The target was an archaeal SufE family protein, or possibly one domain of it. The site was a mostly helical surface in which several glutamates lay among hydrophobic side chains, with a short loop running through it.

Target sequence: MALSYLKEMQEALIGLEPREMLGELIEIGKGLSQLPEELCSDDNRVSGCVSEVHIIAHLDRHGNIIYEGRADSLIVRGYLAILITALSGMKPQEIVQHAEKEVMRFTSETNITVSMIQSRANAFSNVFKKMIKLAGAL

The starting binder was this 117-residue nanobody (VHH): DVQLVESGGGVVQPGGSLRLSCVASGYPFSKIAFGWYRQAPGKEREKVAHISRLSTTNYADSAKGRFTISRDESKNTVYLQMNSLRPEDTAAYYCRAMVLARQKFYWGQGTLVTVSS

The predicted pose of the binder on its target:
């Protein structure tokens, strides 16, 4: 279940020192299979992010959402990768109706934005908002 | 991909001690974070302790001050030292491997700890 993944990831990240948290996000970000550059456009760029972030969404043959994305910053890419894993495979309506509460809990419980500059914290929020908007358009 | 073999469970009197071991294989040990979880009869599985790749530890309230999680890179082994055991610590204890870079999680099969007079 995709949202149970966030609980598992929360348990793995809770209690880490800020430096270690950033290091884990970087390592997770290195593992993201990124959206090819030729598929990146102004239409799929996440607004309000200092670094470039692009996200698309589509449905598989079962009506489950599949997210793909690209992020220049490895820390933002790590957060993007976590959300892609957590939300891909859900129905779009489940994301629109239920995902915000679980993602906000994950973010607050892990203190993932502690020690981050404001532009990075804003990027995390805007990545999630874009993902919700994309789910709503499907 | 990651295989986990737990050992060290058994029967012990209240106030006693046990050390659980978890040997990991199938992935570079230094890249794995670990946890110990437990499930008592009729209860949900709960976290007991967690150790990061860099040995940062985190404990459930019920374990603080009594249990210590540690890792030994030379033996590819994670330990849970359990002291001052109480009857409510009776449970199946499970080792968990967390390969965060790949976002993959693995469970061992568990080892039984019984605390009774």
């Amino acid at each position: 279940m995709a949202l149970s993944y966030l609980k598992e990831m929360q348990e793995a990240l809770i209690g880490l020192e800020p430096r270690e948290m950033l290091g884990e996000l970087i390592e997770i970000g290195k593992g993201l299979s990124q959206l090819p550059e030729e598929l990146c456009s102004d239409d799929n760029r996440v607004s309000g992010c200092v670094s470039e972030v692009h996200i698309i969404a589509h449905l598989d043959r079962h009506g489950n959402i599949i997210y793909e994305g690209r992020a220049d910053s490895l820390i933002v890419r790590g957060y993007l990768a976590i959300l892609i894993t957590a939300l891909s495979g859900m129905k779009p309506q489940e994301i629109v109706q239920h995902a915000e509460k679980e993602v906000m809990r994950f973010t607050s419980e892990t203190n993932i934005t502690v020690s981050m500059i404001q532009s990075r914290a804003n990027a995390f929020s805007n990545v999630f908002k874009k993902m919700i908007k994309l789910a709503g358009a499907l | 991909d990651v295989q986990l073999v737990e050992s060290g469970g058994g029967v012990v009197q209240p106030g006693g001690s046990l050390r659980l071991s978890c040997v990991a294989s199938g992935y570079p040990f230094s890249k794995i974070a670990f946890g110990w979880y437990r499930q008592a009869p009729g209860k949900e599985r709960e976290k007991v302790a967690h150790i990061s790749r860099l040995s940062t530890t985190n404990y459930a309230d019920s374990a603080k001050g009594r249990f210590t999680i540690s890792r030994d890179e030379s033996k590819n082994t994670v330990y849970l030292q359990m002291n001052s055991l109480r009857p409510e610590d009776t449970a199946a204890y499970y080792c968990r491997a967390m390969v965060l870079a790949r976002q993959k999680f693995y469970w061992g099969q568990g080892t039984l700890v019984t605390v009774s007079s």

Nothing here was measured in a binding experiment; all structures and outcomes came from computational prediction. Numbering runs sequentially along each chain, without an antibody scheme.

In the starting model, the binder's CDR3 laid L100, Q103 and F105 over a patch that included target Y5, M9 and I28, while binder R96 paired with target E8. From CDR2, S52 and T56 hydrogen bonded to target E20, and R53 met target E24. Framework residue Y37 hydrogen bonded to target E11. Each mutant was built on and compared with the best design so far, called the parent sequence.

The first mutant combined R53→E and L54→A in CDR2. R53 had formed a salt bridge with target E24, and L54 had rested against target E20. The predicted effect was strongly negative. The binder shifted, with E53 near the like-charged target E24 and its backbone hydrogen bonded to that of target A12, while A54 lay on target G15 and L16. Binder K47 gained a salt bridge to target E11, but binder Y37, S52 and T56 lost their hydrogen bonds. Charge reversal was a plausible cause, though the two changes were not separated.

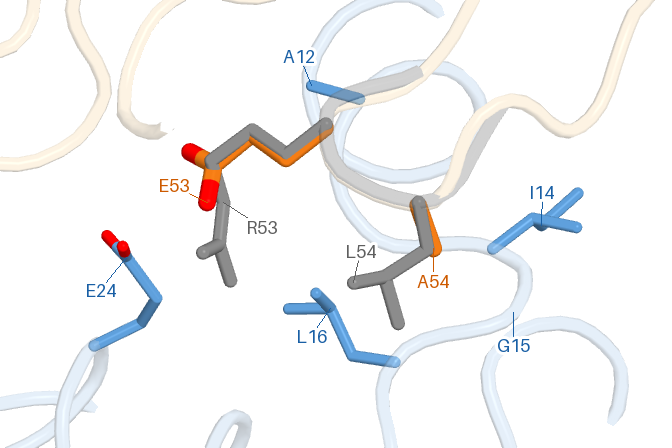
R53→E and L54→A near target A12, G15, L16 and E24, with the old binder laid onto the new pose (old side chains gray, new ones orange, target residues blue). Throughout, dashed lines are the polar contacts of just the one model drawn; the discussion ignores those that don't recur across predictions.

F105→L replaced a CDR3 ring that had lain across target Y5, E8 and M9. This mutant underperformed in silico. Leucine reached only target E8, and although binder M98 picked up target M9, the smaller side chain apparently covered this helix less well.

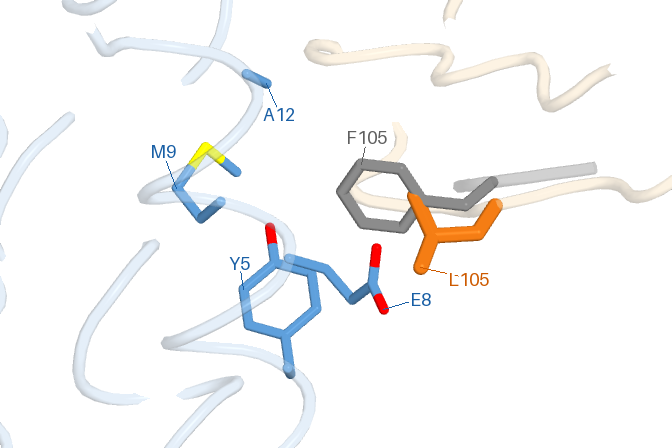
F105→L beside target Y5, E8, M9 and A12.

L100→R was paired with F105→Y. In the parent sequence, L100 had nestled among target M9, A12, E24 and I28, with F105 on target Y5, E8 and M9. The pair underperformed badly in silico. No reliable pose emerged, so there were no new contacts to read. Putting a charge into a largely hydrophobic patch may have been costly, but the tyrosine could also have contributed.

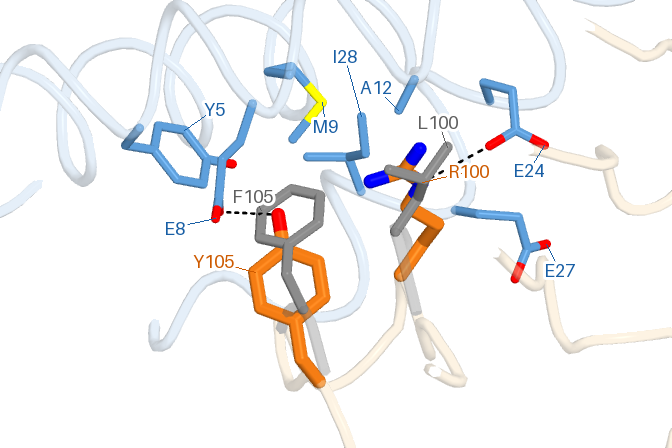
L100→R and F105→Y with target Y5, E8, M9, A12, E24 and I28.

L54→R altered the CDR2 leucine that had leaned on target E20. The predicted effect was neutral. Arginine lay against the same glutamate without forming a salt bridge, so it seemed to serve mainly as another long side chain.

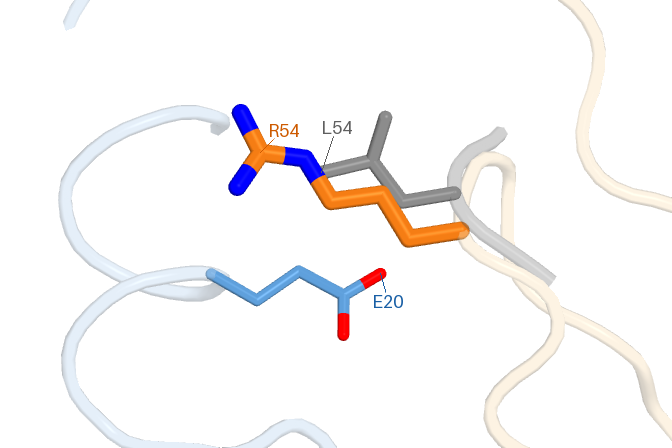
L54→R next to target E20.

F105→D put a short acid in place of the ring covering target Y5, E8 and M9. Here the predicted effect was sharply negative. The ring's packing vanished and the aspartate sat close to target E8. Repulsion on top of lost hydrophobic contact probably explained why it did worse than leucine.

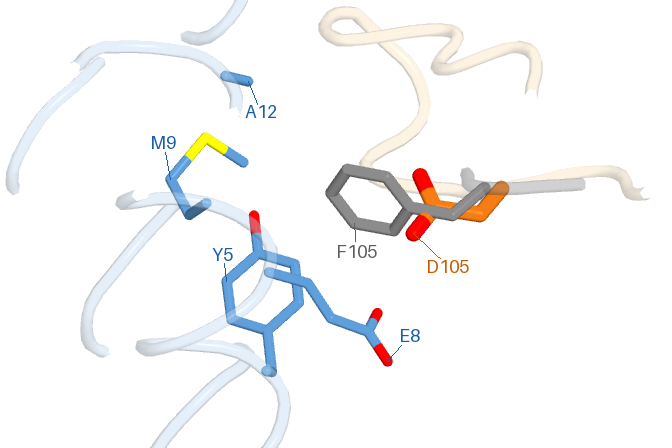
F105→D with target Y5, E8, M9 and A12.

L54→G and F105→Y came together, affecting the leucine on target E20 and the ring on target Y5, E8 and M9. In silico, the mutant underperformed the parent sequence. Tyrosine touched and hydrogen bonded to target E8 alone, and glycine merely grazed the target loop from I14 to L16. The binder moved, and its Y37, S52 and T56 lost their hydrogen bonds, as in the mutant containing L54→A. That resemblance suggested that bulk at position 54 helped hold CDR2 in place, although neither mutant isolated it.

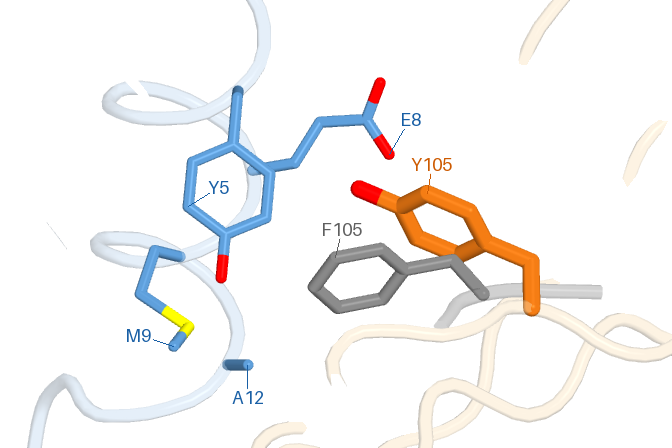
F105→Y beside target Y5, E8, M9 and A12.

A101→I enlarged a CDR3 alanine that had touched target E27. It performed on a par with the parent sequence in silico. Isoleucine kept that contact, and binder Q103 added a hydrogen bond to the backbone of target A81. Extra hydrophobic bulk seemed to offer little beside a charged residue.

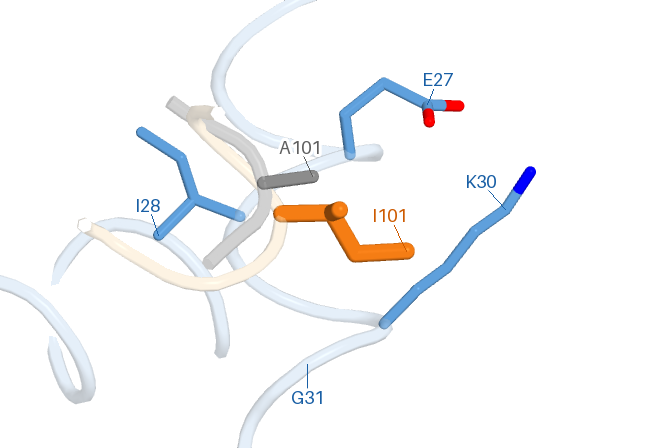
A101→I near target E27, I28, K30 and G31.

N58→D and A101→R changed a CDR2 residue that had only brushed target I14 and G15, along with the alanine on target E27. The prediction was essentially unchanged. D58 stayed peripheral, while R101 formed a salt bridge with target E27 and lay along target K30 and G31. The nearby positive charge of that lysine, or the added aspartate, may have offset the new pairing.

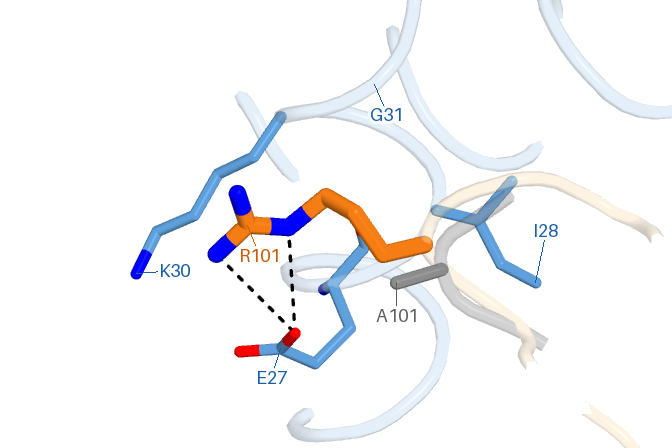
A101→R with target E27, I28, K30 and G31.

R53→Y with A101→H replaced the salt bridge partner of target E24 and the alanine against target E27. A large negative effect was predicted. The binder could not be placed with confidence, so contacts offered no explanation, though losing the arginine's charge was a reasonable suspect.

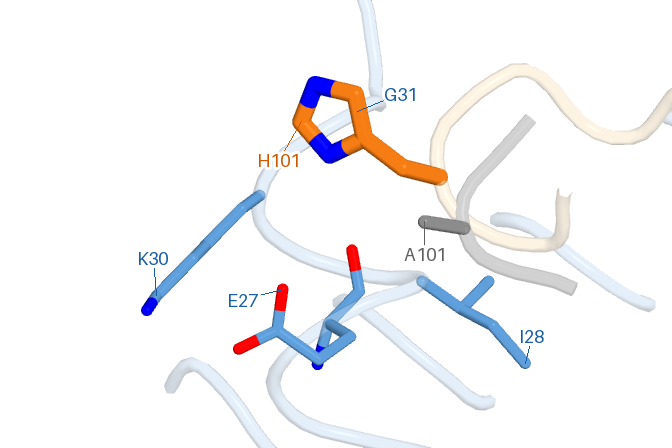
A101→H near target E27, I28, K30 and G31.

A101→T was combined with F105→I, where the old residues had touched target E27 and target Y5, E8 and M9, respectively. The predicted effect was negative. Threonine preserved the alanine's contact, but isoleucine retained only target E8. Binder M98 spread onto target E8 and M9, apparently without making up the difference. The likeness to F105→L pointed toward the missing ring.

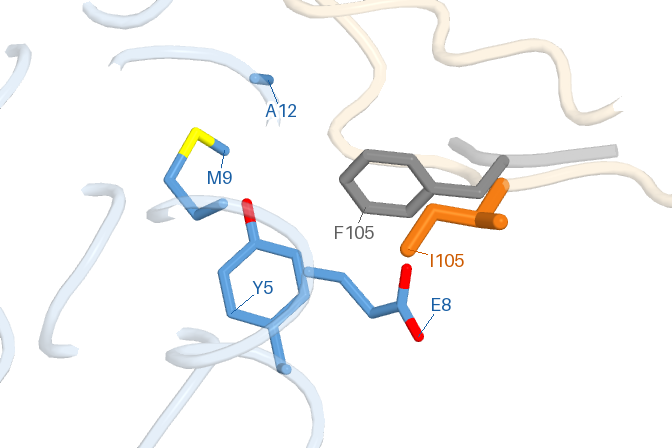
F105→I beside target Y5, E8, M9 and A12.

A101→S with F105→I again replaced the alanine on target E27 and the ring on target Y5, E8 and M9. This combination also underperformed in silico. Serine made only glancing contact around target E27, and isoleucine again reached just target E8. A similar loss with either residue at 101 was consistent with the shared change being responsible.

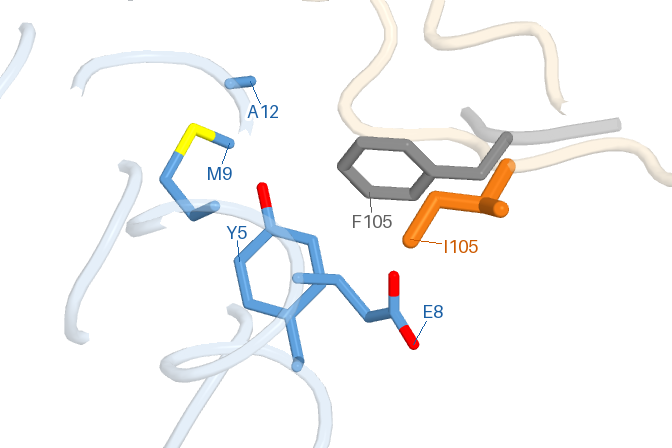
F105→I shown with target Y5, E8, M9 and A12.

R53→Q, made alone, exchanged the arginine paired with target E24 for a neutral polar residue. The mutant underperformed by a wide margin in silico. Glutamine scarcely reached target E20 or E24, and the salt bridge was gone. This isolated position 53 and suggested that arginine's charge and reach mattered, in line with the mutants carrying glutamate or tyrosine there.

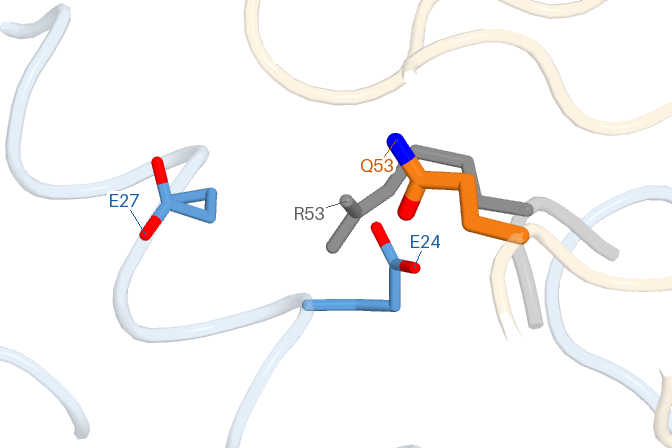
R53→Q near target E24 and E27.

L54→R and A101→R were made together, at positions that had rested on target E20 and E27. The predicted effect was positive, and this mutant became the parent sequence. R54 lay against target E20. R101 formed a salt bridge with target E27, hydrogen bonded to its backbone and extended over target K30 and G31, despite the lysine's like charge. Binder R53 also gained contact with target E27, and binder M98 took over target M9 from F105. Added positive charge plausibly suited this acidic surface, but each change had appeared in a neutral mutant, so the credit belonged to the pair.

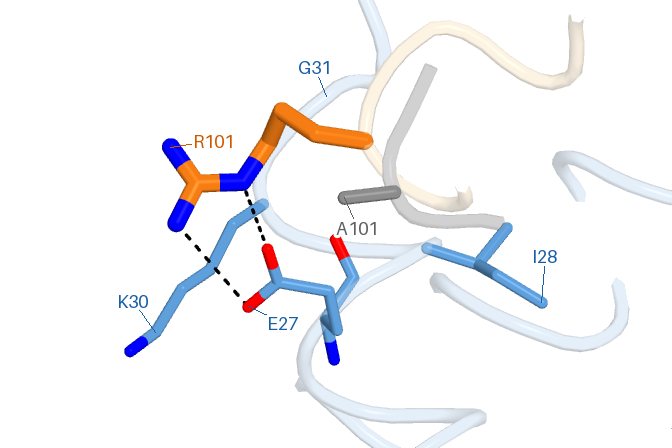
A101→R alongside target E27, I28, K30 and G31.

F105→I was then made in the new parent sequence, where the ring touched target Y5 and E8. The predicted effect was negligible. Isoleucine held only target E8, while binder M98 added contact with that glutamate and binder Q103 with target T85. The ring may have mattered less in this background, where it had already left target M9 and the new arginines offered support elsewhere.

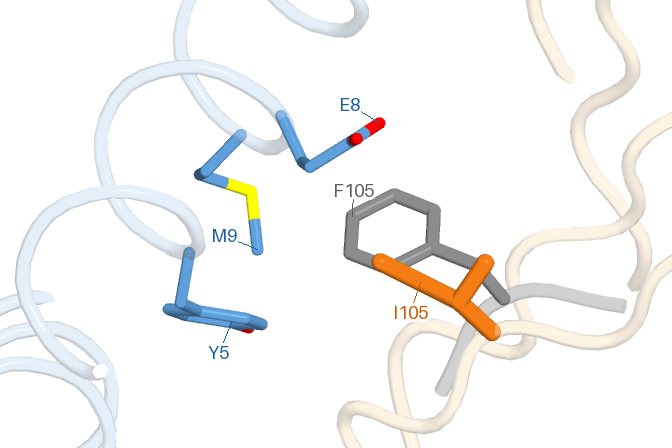
F105→I beside target Y5, E8 and M9.

R54→K and N58→K replaced the arginine on target E20 and an asparagine that just skimmed target I14. In silico, the mutant underperformed severely. K54 made a salt bridge with target E20, and K58 hardly reached target E11. Meanwhile, binder T56 left target L16, and binder R101 lost its salt bridge to target E27 along with its closeness to target K30. Those disruptions may have outweighed the new ion pair, but the contacts did not clearly explain so large a drop.

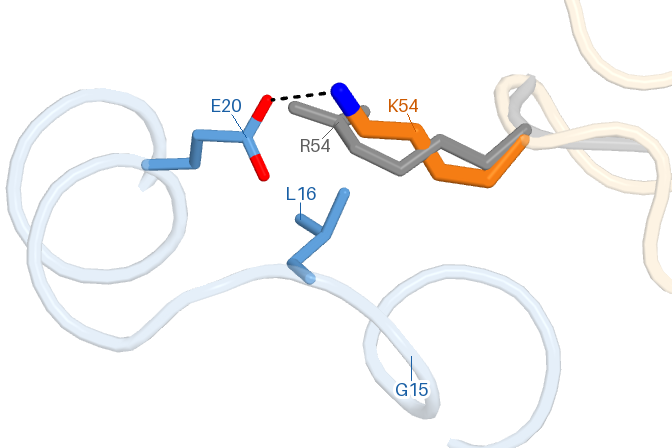
R54→K near target G15, L16 and E20, with the old binder laid onto the new pose.

A33→L in CDR1 accompanied H50→V in CDR2. A33 had made no consistent target contact, whereas H50 had sat against target A12. The mutant outperformed the parent sequence in silico, and both changes were carried forward. L33 only grazed target A12 and E24, as V50 did target E11. Elsewhere, binder F105 regained target M9 from M98, and binder R96 settled against target E8. The two hydrophobic residues may have helped seat the neighboring loops, but their direct contacts explained little, and neither was tested alone.

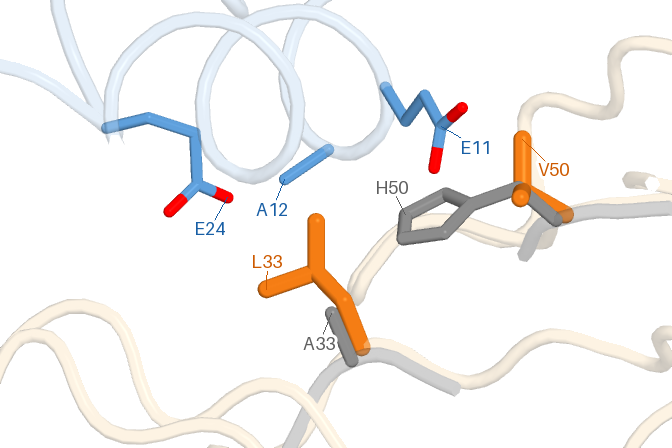
H50→V and A33→L with target E11, A12 and E24.

M98→L changed a CDR3 methionine that had rested on target A12. A positive effect was predicted, making this the new parent sequence. Leucine pressed against target M9 instead, and binder L100 gained contact with target E27, although binder R96 lost its salt bridges to target E8 and E11. The branched, less flexible side chain probably fitted the hydrophobic patch well enough to compensate.

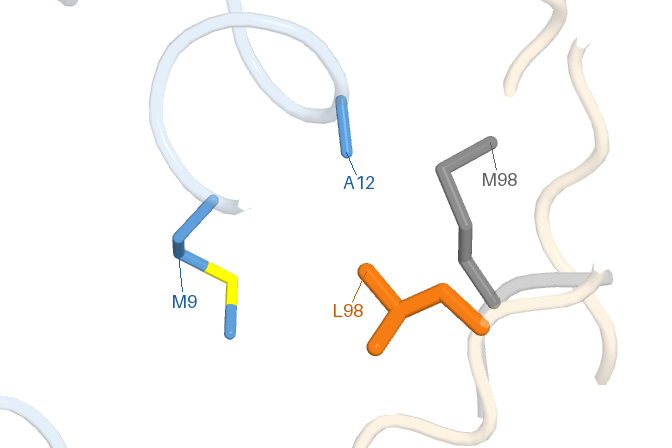
M98→L beside target M9 and A12.

L98→I and L100→F altered the leucines touching target M9 and target E24, E27 and I28, respectively. The mutant roughly matched the parent sequence in silico and was not kept. I98 moved to target A12, and F100 spread across target M9, A12, L13, L16, E24 and I28. Binder R96 recovered its salt bridges, but binder R53 came off target E27 and binder R54 off target E20. Broader CDR3 contact seemed to be traded against CDR2 contact.

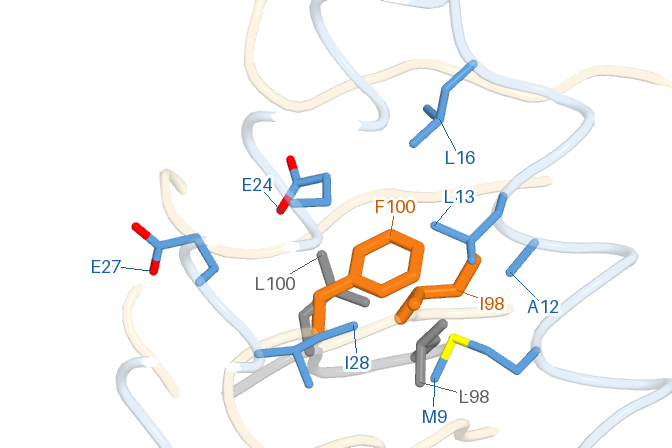
L100→F and L98→I among target M9, A12, L13, L16, E24, E27 and I28.

The best design overall carried A33→L, H50→V, L54→R, M98→L and A101→R. It far outperformed the starting nanobody in silico, and its interface was predicted with confidence.

Final sequence: DVQLVESGGGVVQPGGSLRLSCVASGYPFSKILFGWYRQAPGKEREKVAVISRRSTTNYADSAKGRFTISRDESKNTVYLQMNSLRPEDTAAYYCRALVLRRQKFYWGQGTLVTVSS

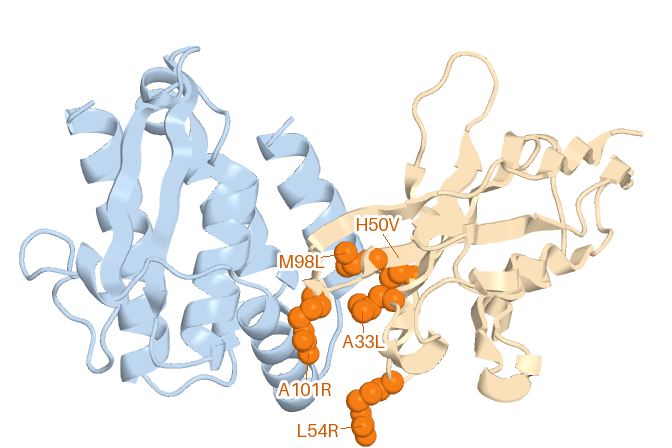
The whole final complex, with the target pale blue, the binder pale orange and side chains that differ from the start as orange spheres.

Taken together, the predictions favored a binder that met target E20, E24 and E27 with arginines. Binder R53, paired with target E24, was the clearest requirement, while R54 and R101 helped as a pair. The hydrophobic patch around target Y5, M9 and I28 was best served by leucine at binder position 98, leucine at 100 and phenylalanine at 105. In later backgrounds, isoleucine at 105 was tolerated, as was the combination of I98 and F100. Binder L33 and V50 were favored together. The best model also retained hydrogen bonds from binder Y37 to target E11, from binder S52 and T56 to target E20, and from binder Q103 to target Y5 and T85, although those positions were never varied.

The predictions argued against replacing binder R53 or placing an acid at 105 beside target E8. With less certainty, because the changes came in pairs, they also disfavored very small residues at 54, arginine at 100, and lysines at both 54 and 58. Positive charge appeared useful only where it faced the target's glutamates without disturbing the surrounding contacts.